Mutating a nanobody against a cullin neddylation domain

The target was a cullin neddylation domain-containing protein from Kingdonia uniflora, possibly a single domain of it: MDFFEFNSKFTHTRTELKTPLLLTEEERWDKKTRIFEFINQNKTSEIDAMIIKVMKNHKVLAHQQLAKCVIELSKTFQPDEETIKKRIESLIEHRYMRRDELNDRKYWYVP

The starting design was a nanobody of 123 residues: QVQLVESGGGLVQAGGSLRLSCAASESISSLYAMGWFRQAPGPEREFVATIIISAGLTYYRNSVKGRFTISRDNAKNTVYLQMNNMKPEDTAVYYCAALRRPGIPRAESYDYWGQGTQVTVSS

The predicted pose of the binder on its target:
Amino acid sequence: MDFFEFNSKFTHTRTELKTPLLLTEEERWDKKTRIFEFINQNKTSEIDAMIIKVMKNHKVLAHQQLAKCVIELSKTFQPDEETIKKRIESLIEHRYMRRDELNDRKYWYVP
Amino acid sequence: QVQLVESGGGLVQAGGSLRLSCAASESISSLYAMGWFRQAPGPEREFVATIIISAGLTYYRNSVKGRFTISRDNAKNTVYLQMNNMKPEDTAVYYCAALRRPGIPRAESYDYWGQGTQVTVSS
């Protein structure tokens, strides 16, 4: 999920006290709308960002695990396996990730 | 460190056109994306356009779609913003920005920034 939630009206920080929709909706609609419009115009950068976020967190993952994580992050947008594979190949080509030396279906994050 | 230098800003009448250039100090093929942001009086820089360098894929803020075109010239390490049918609302300081690694193209995500170039659209 790439959408951001904002709590700008409330100064307290300890407890999420609100229904998430009500409190963030009125104050953050303009920023959320701009982010949603941007994401909907181009899914490529969203998929790339999700892959790299997952890889940065895990450091090493097999293809199936990476694809599953990306699909789980994309609740409102369901990239198919071929699209995810194409983005992984592009990220490897440009050295943001690399294949494992012994298992070409296993990937490493490249910082 | 990538340095970004904008040029091409100035004064234009409503309905007119202007072309901004952003020269990078290194090969732009080493960058994930380059883009343009703008800031009118106020606290926020507003997304305008981005190009994913490797793929040539572009995307735009809805209010400029169809009027503005982002493009790149890898040989010159330069990205351009062609701005057509300009409106007074387009008046702002325009900033070039670059993103070395994949991320959501918001101002907070961009690693490198130019100093900005003023664009003023008169009635």
């Amino acid at each position: 999920m790439d959408f951001f939630e904002f709590n700008s009206k409330f100064t307290h920080t300890r407890t999420e006290l609100k229904t998430p929709l009500l409190l963030t909706e009125e104050e953050r609609w303009d920023k959320k709308t701009r982010i949603f419009e941007f994401i909907n115009q181009n899914k490529t950068s969203e998929i790339d960002a999700m892959i790299i976020k997952v890889m940065k967190n895990h450091k090493v993952l097999a293809h199936q695990q990476l694809a599953k994580c990306v699909i789980e992050l994309s609740k409102t947008f369901q990239p198919d396996e071929e699209t995810i594979k194409k983005r992984i190949e592009s990220l490897i080509e440009h050295r943001y990730m690399r294949r494992d030396e012994l298992n070409d279906r296993k990937y490493w994050y490249v910082p | 460190q990538v340095q970004l230098v904008e040029s091409g800003g100035g004064l234009v009448q409503a309905g007119g056109s202007l072309r901004l250039s952003c020269a990078a100090s290194e090969s732009i093929s080493s960058l994930y994306a380059m883009g343009w942001f703008r800031q009118a009086p106020g606290p926020e820089r507003e997304f305008v356009a981005t190009i994913i360098i490797s793929a040539g894929l572009t995307y735009y803020r809805n209010s400029v779609k169809g009027r503005f075109t982002i493009s790149r010239d890898n040989a010159k390490n330069t990205v351009y913003l062609q701005m057509n049918n300009m409106k007074p609302e387009d008046t702002a300081v325009y900033y070039c920005a670059a993103l070395r690694r994949p991320g959501i193209p918001r101002a907070e995500s961009y690693d490198y920034w130019g100093q900005g170039t003023q664009v003023t659209v008169s009635s």

All structures and binding effects described here were computed, not measured. Both chains are numbered sequentially, without an antibody numbering scheme.

The nanobody sat with all three CDR loops against a largely helical surface. In CDR1, Y32 lay against target D48 and Y96, hydrogen bonding to the first and, through its backbone, to the second. In CDR2, I52 met target T44 and S45, while S54, L57 and Y59 met target H94, T44 and N42, respectively. In CDR3, the R100 backbone hydrogen bonded to target Y96, and R101 lay along target Y96 and P111 with a hydrogen bond to the V110 backbone. Binder P102 nestled against target D48, I52 and Y96, and binder I104 rested on target A49. Mutations below always refer to the nanobody.

Mutant 1. Y32M+Y59I+R100E severely compromised predicted affinity relative to the starting design. The mutant could not be placed reliably on the target, so its contacts were unknown. Methionine lacks the hydroxyl that Y32 could offer target D48, isoleucine removed the ring beside target N42, and R100E reversed a charge. Any of these could have contributed, and the starting design was kept.

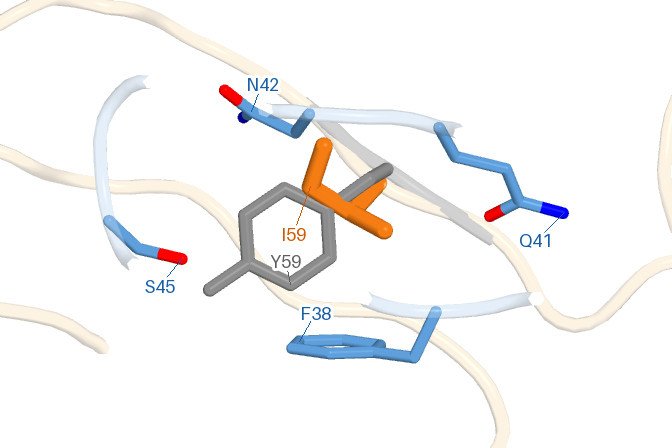
Y59I overlaid on the earlier pose near target F38, Q41, N42 and S45, with the old side chain gray, the new one orange and target residues blue. Each close-up shows one of several predicted models, with close polar atoms joined by dashes; only those that persist from model to model count as bonds in the text.

Mutant 2. With L31F+L99Q+I104L in place, the binder was predicted to bind about as well as the starting design. Although it moved somewhat, F31 only grazed target Y96, as L31 had, and position 99 still had no consistent partner. L104 rested on target A49 like the isoleucine before it, a plausible match for a small nonpolar side chain. The mutations were not kept.

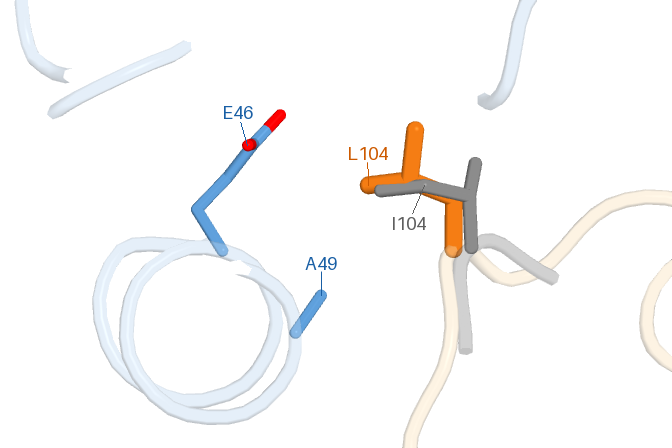
I104L beside target E46 and A49, with the old binder overlaid on the new pose.

Mutant 3. Y32R+I52P+P102A against the starting design gave a large predicted advantage to the latter. No dependable binding arrangement emerged. Arginine might in principle pair with target D48, but it replaced a ring that also met target Y96. Proline at 52 could have distorted CDR2, and alanine at 102 offered less surface to target D48, I52 and Y96. These effects could not be separated.

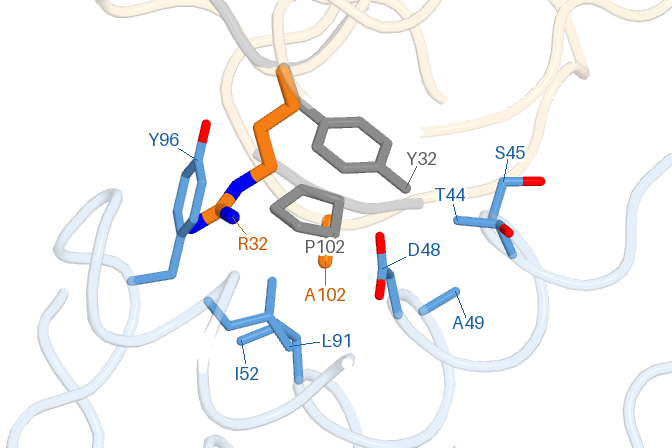
Y32R and P102A overlaid on the earlier pose near target D48, A49, I52 and Y96.

Mutant 4. The computed outcome of L31Q+Y32S+R100F was strongly negative for binding, and the starting design stayed. The mutant's position on the target was uncertain. Serine has a hydroxyl, but is probably too short to span target D48 and Y96 as Y32 did. The mutations at 31, which had grazed target Y96, and 100, whose backbone had bonded to it, might also have mattered.

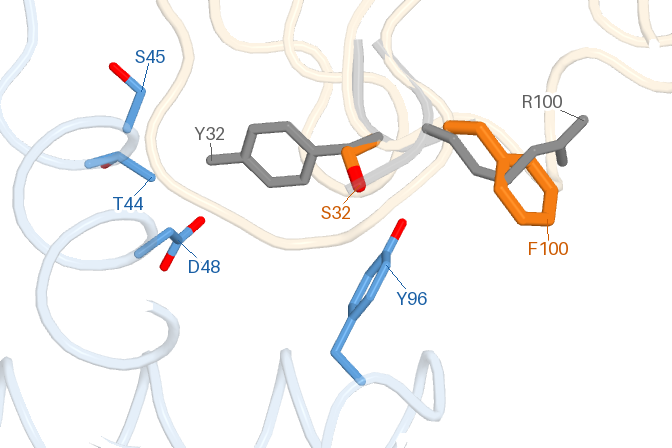
Y32S and R100F overlaid on the earlier pose near target T44, S45, D48 and Y96.

Mutant 5. The binding prediction for L57H+Y59S+I104L was a gain over the starting design. H57 took over the contact with target T44, and S59 merely brushed target Q41 and N42, where tyrosine had leaned on N42. L104 reached target E46 as well as A49. Smaller or more polar CDR2 residues may have suited this polar patch, but no single mutation could be credited. This became the best design so far.

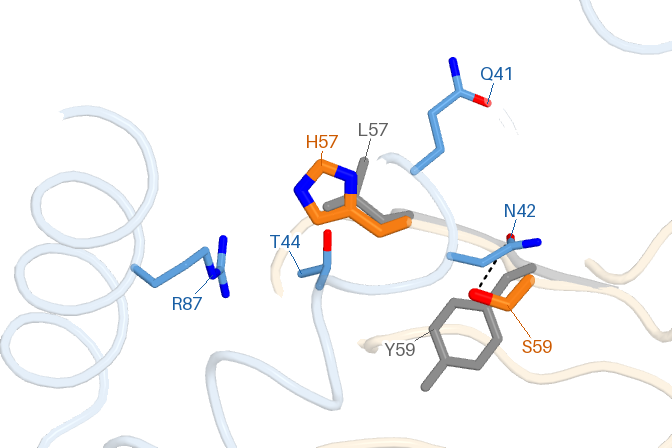
Y59S and L57H near target Q41, N42, T44 and R87, with the old binder overlaid on the new pose.

Mutant 6. The S54H mutation boosted predicted affinity over mutant 5. Both the old and new CDR2 residues lay against target H94, so the partner was unchanged. An imidazole ring offers more surface than serine and can donate or accept hydrogen bonds, which plausibly made it a better neighbor for the target histidine. S54H was carried forward in the new best design so far.

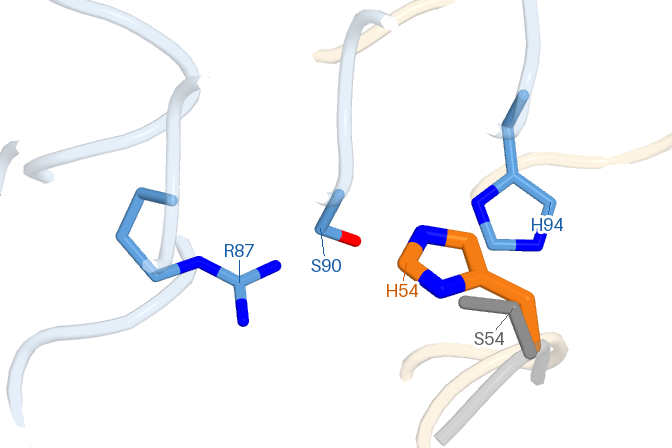
S54H beside target R87, S90 and H94.

Mutant 7. With Y32M in place, the binder was expected to bind far worse than mutant 6. No reliable placement was found, and this time a single mutation was responsible. Y32 had hydrogen bonded to target D48 while lying against both D48 and Y96. Flexible methionine supplies neither a flat ring nor a hydroxyl, though which loss mattered more remained open. Tyrosine was retained.

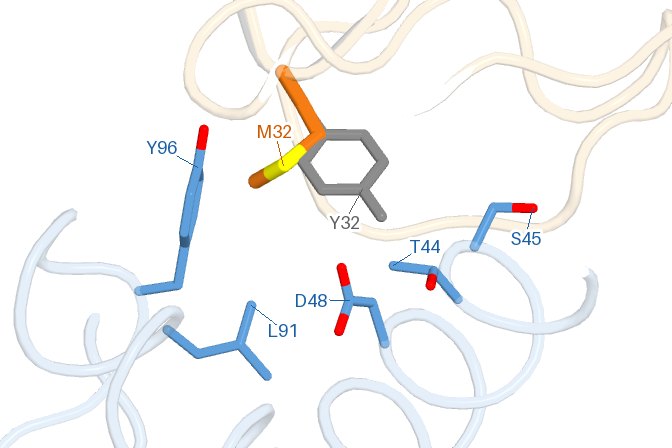
Y32M overlaid on the earlier pose near target D48, L91 and Y96.

Mutant 8. G103I against the best design so far gave the existing design a large predicted advantage. The mutant had no convincing fit to the target, although G103 had only skimmed target S45 and A49. A branched side chain may have crowded that helix, or CDR3 may have needed a backbone shape that glycine adopts more easily. Glycine stayed.

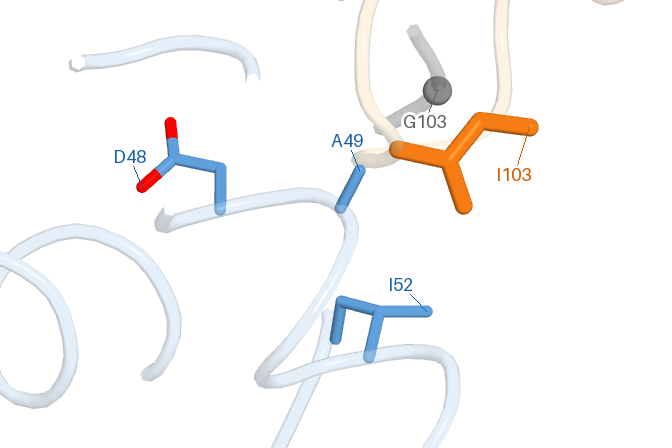
G103I overlaid on the earlier pose near target D48, A49 and I52.

Mutant 9. The computed outcome of H54S+H57L+S59Y was negative for binding relative to mutant 6, which was kept. These mutations restored the original CDR2, and the binder settled a little differently. S54 still met target H94, L57 sat more firmly on target T44, and Y59 hydrogen bonded to target N42 and S45 and to the backbone of T44 and S45. The richer contacts did not explain the loss, though it agreed with the earlier benefit of H54.

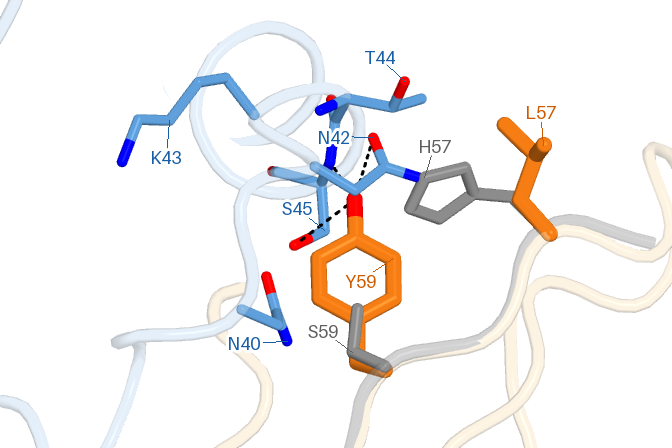
S59Y and H57L near target N42, K43, T44 and S45, with the old binder overlaid on the new pose.

Mutant 10. The binding prediction for L31K+Y32D+P102I was a large loss against the best design so far. The complex could not be modelled with confidence. Aspartate at 32 would have put a negative charge near target D48, inviting repulsion, while isoleucine removed the rigid proline ring that fitted against target D48, I52 and Y96. Lysine added a charge at the edge near target Y96. None was isolated or kept.

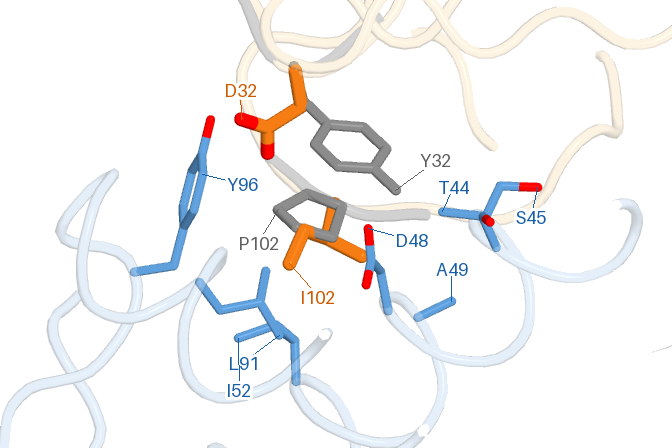
P102I and Y32D overlaid on the earlier pose near target D48, A49, I52 and Y96.

Mutant 11. The H57Y mutation left predicted affinity about level with mutant 6. Histidine had made only glancing contact with target T44, whereas the larger tyrosine lay against both T44 and Q41. This CDR2 position evidently had room for a bigger ring, but the added contact brought no clear benefit. Mutant 6 remained the best design so far.

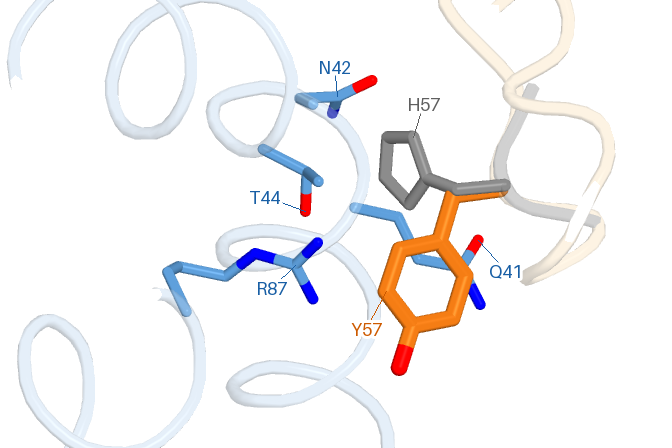
H57Y beside target Q41, N42, T44 and R87.

Mutant 12. With Y32K+I52F+G103Q in place, the binder was predicted to bind far worse than mutant 6, and the mutations were dropped. Its placement was unresolved. Lysine could complement the charge of target D48 but could not mimic the tyrosine ring. Phenylalanine added bulk at target T44 and S45, and glutamine replaced the glycine near target A49. Both Y32 and G103 had already proved sensitive alone, so the effect of I52F stayed unknown.

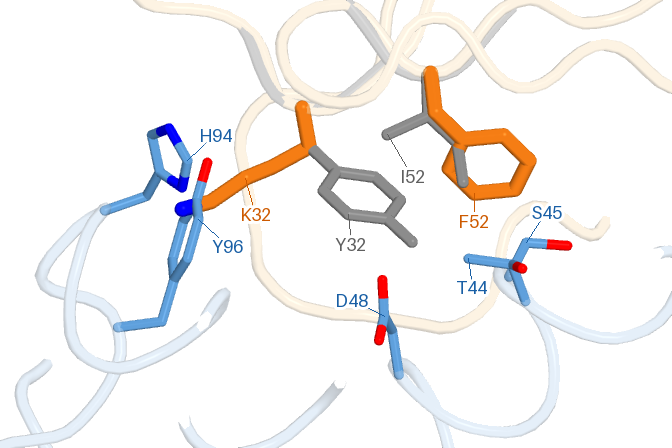
Y32K and I52F overlaid on the earlier pose near target T44, S45, D48 and Y96.

Mutant 13. R101Q against the best design so far gave a large predicted advantage to the unmutated binder. Arginine had stretched along target Y96 and P111 and hydrogen bonded to the V110 backbone. In a somewhat displaced complex, glutamine lost that bond and only brushed target I52, Y96, Y109, V110 and P111. The target's C-terminal end probably favored arginine's reach and hydrogen bond donors, and perhaps its positive charge. R101 was retained.

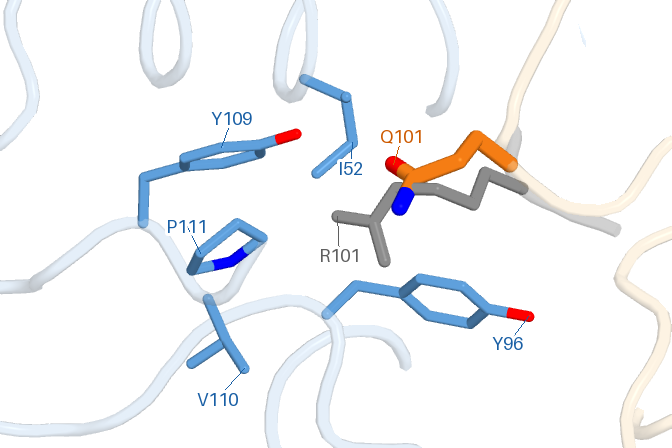
R101Q beside target I52, Y96, Y109, V110 and P111.

Mutant 14. The computed outcome of L31F+A55G+H57Y was positive for binding relative to mutant 6. The binder adjusted its seating, with Y57 resting on target T44, F31 still only grazing target Y96, and position 55 lacking a steady partner before and after. H57Y alone had been neutral, as had the earlier combination containing L31F. Glycine may have let CDR2 relax, but the contacts did not establish a cause. All three mutations entered the new best design so far.

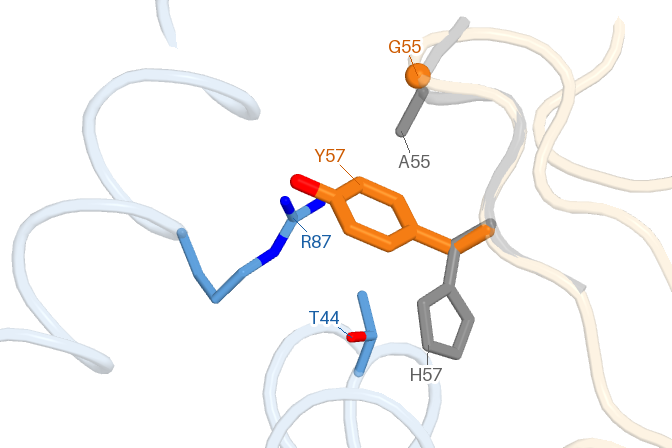
H57Y and A55G near target T44 and R87, with the old binder overlaid on the new pose.

Mutant 15. The binding prediction for Y32S+I52H+Y57W was a large loss against mutant 14, which was kept. The nanobody docked differently, and its S32 had no lasting contact. H52 left target T44 and S45 for W29 and F36, while W57 left target T44 for W29, K32, T33 and F36. Losing the tyrosine at target D48 and Y96 may have released the binder, though the two new CDR2 rings could also have favored the move.

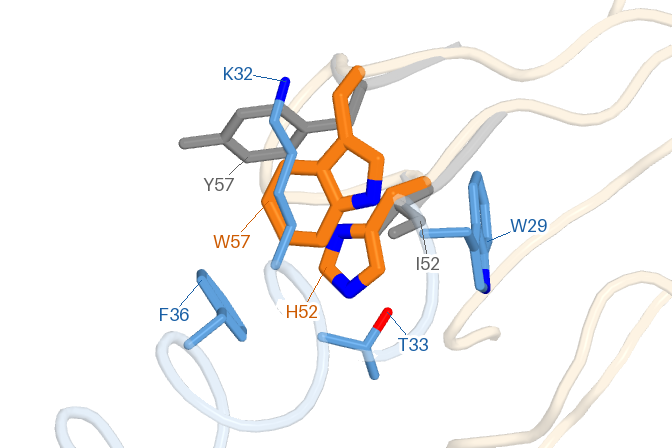
Y57W and I52H near target W29, K32, T33 and F36, with the old binder overlaid on the new pose.

Mutant 16. H54S+S59Y+P105S severely compromised predicted affinity relative to mutant 14 and was discarded. S54 still touched target H94 but lacked the hydrogen bond that H54 had by then formed with it. As the binder moved, Y59 met target N42 and framework K65 met target F38. S105 skimmed target S45, where proline had also skimmed E46. The lost bond and a looser CDR3 were both plausible causes.

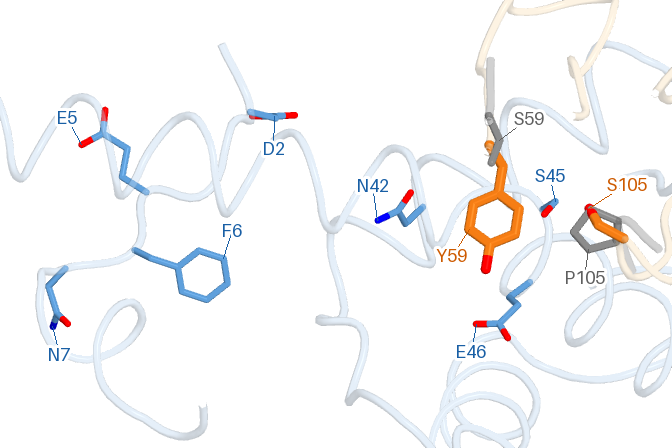
S59Y and P105S with target residues including N42, S45 and E46.

The best design overall was mutant 14, which differed from the start by L31F+S54H+A55G+L57Y+Y59S+I104L. It was predicted to bind far better than the starting design, although its modelled interface was only moderately certain.

Its sequence was: QVQLVESGGGLVQAGGSLRLSCAASESISSFYAMGWFRQAPGPEREFVATIIIHGGYTSYRNSVKGRFTISRDNAKNTVYLQMNNMKPEDTAVYYCAALRRPGLPRAESYDYWGQGTQVTVSS

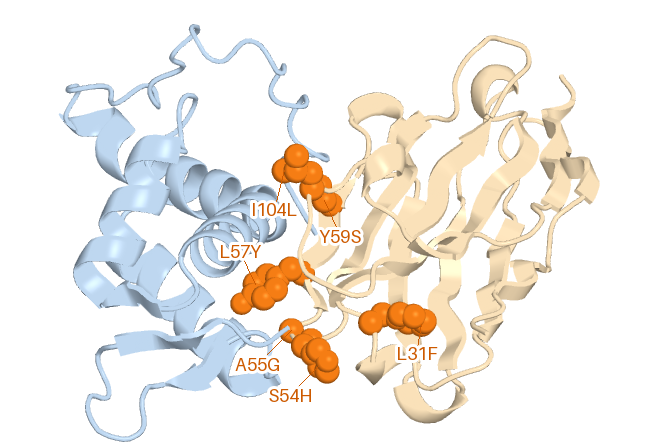
The whole final complex, with the target pale blue, the binder pale orange and the side chains that differ from the start shown as orange spheres.

The predictions favored an interface carried by binder Y32 and R101. Position 32 appeared to need a ring with a hydroxyl, covering target Y96 and hydrogen bonding to D48. Position 101 appeared to need a long hydrogen bond donor, lying along target Y96 and P111 and bonding, in the final model, to Y109 and the V110 backbone. Single mutations also supported glycine at 103 and histidine at 54, facing target H94.

Less directly, the models favored compact nonpolar residues at the other contacts: binder P102 against target D48, I52 and Y96, binder I52 against target T44 and S45, and binder L104 against target E46 and A49. Position 57 accepted histidine or tyrosine beside target T44, and serine at 59 accompanied the better designs, though it was never tested alone. The predictions argued against replacing Y32, shortening R101, adding bulk at 103 or returning 54 to serine, and against assuming that extra contacts mean tighter binding.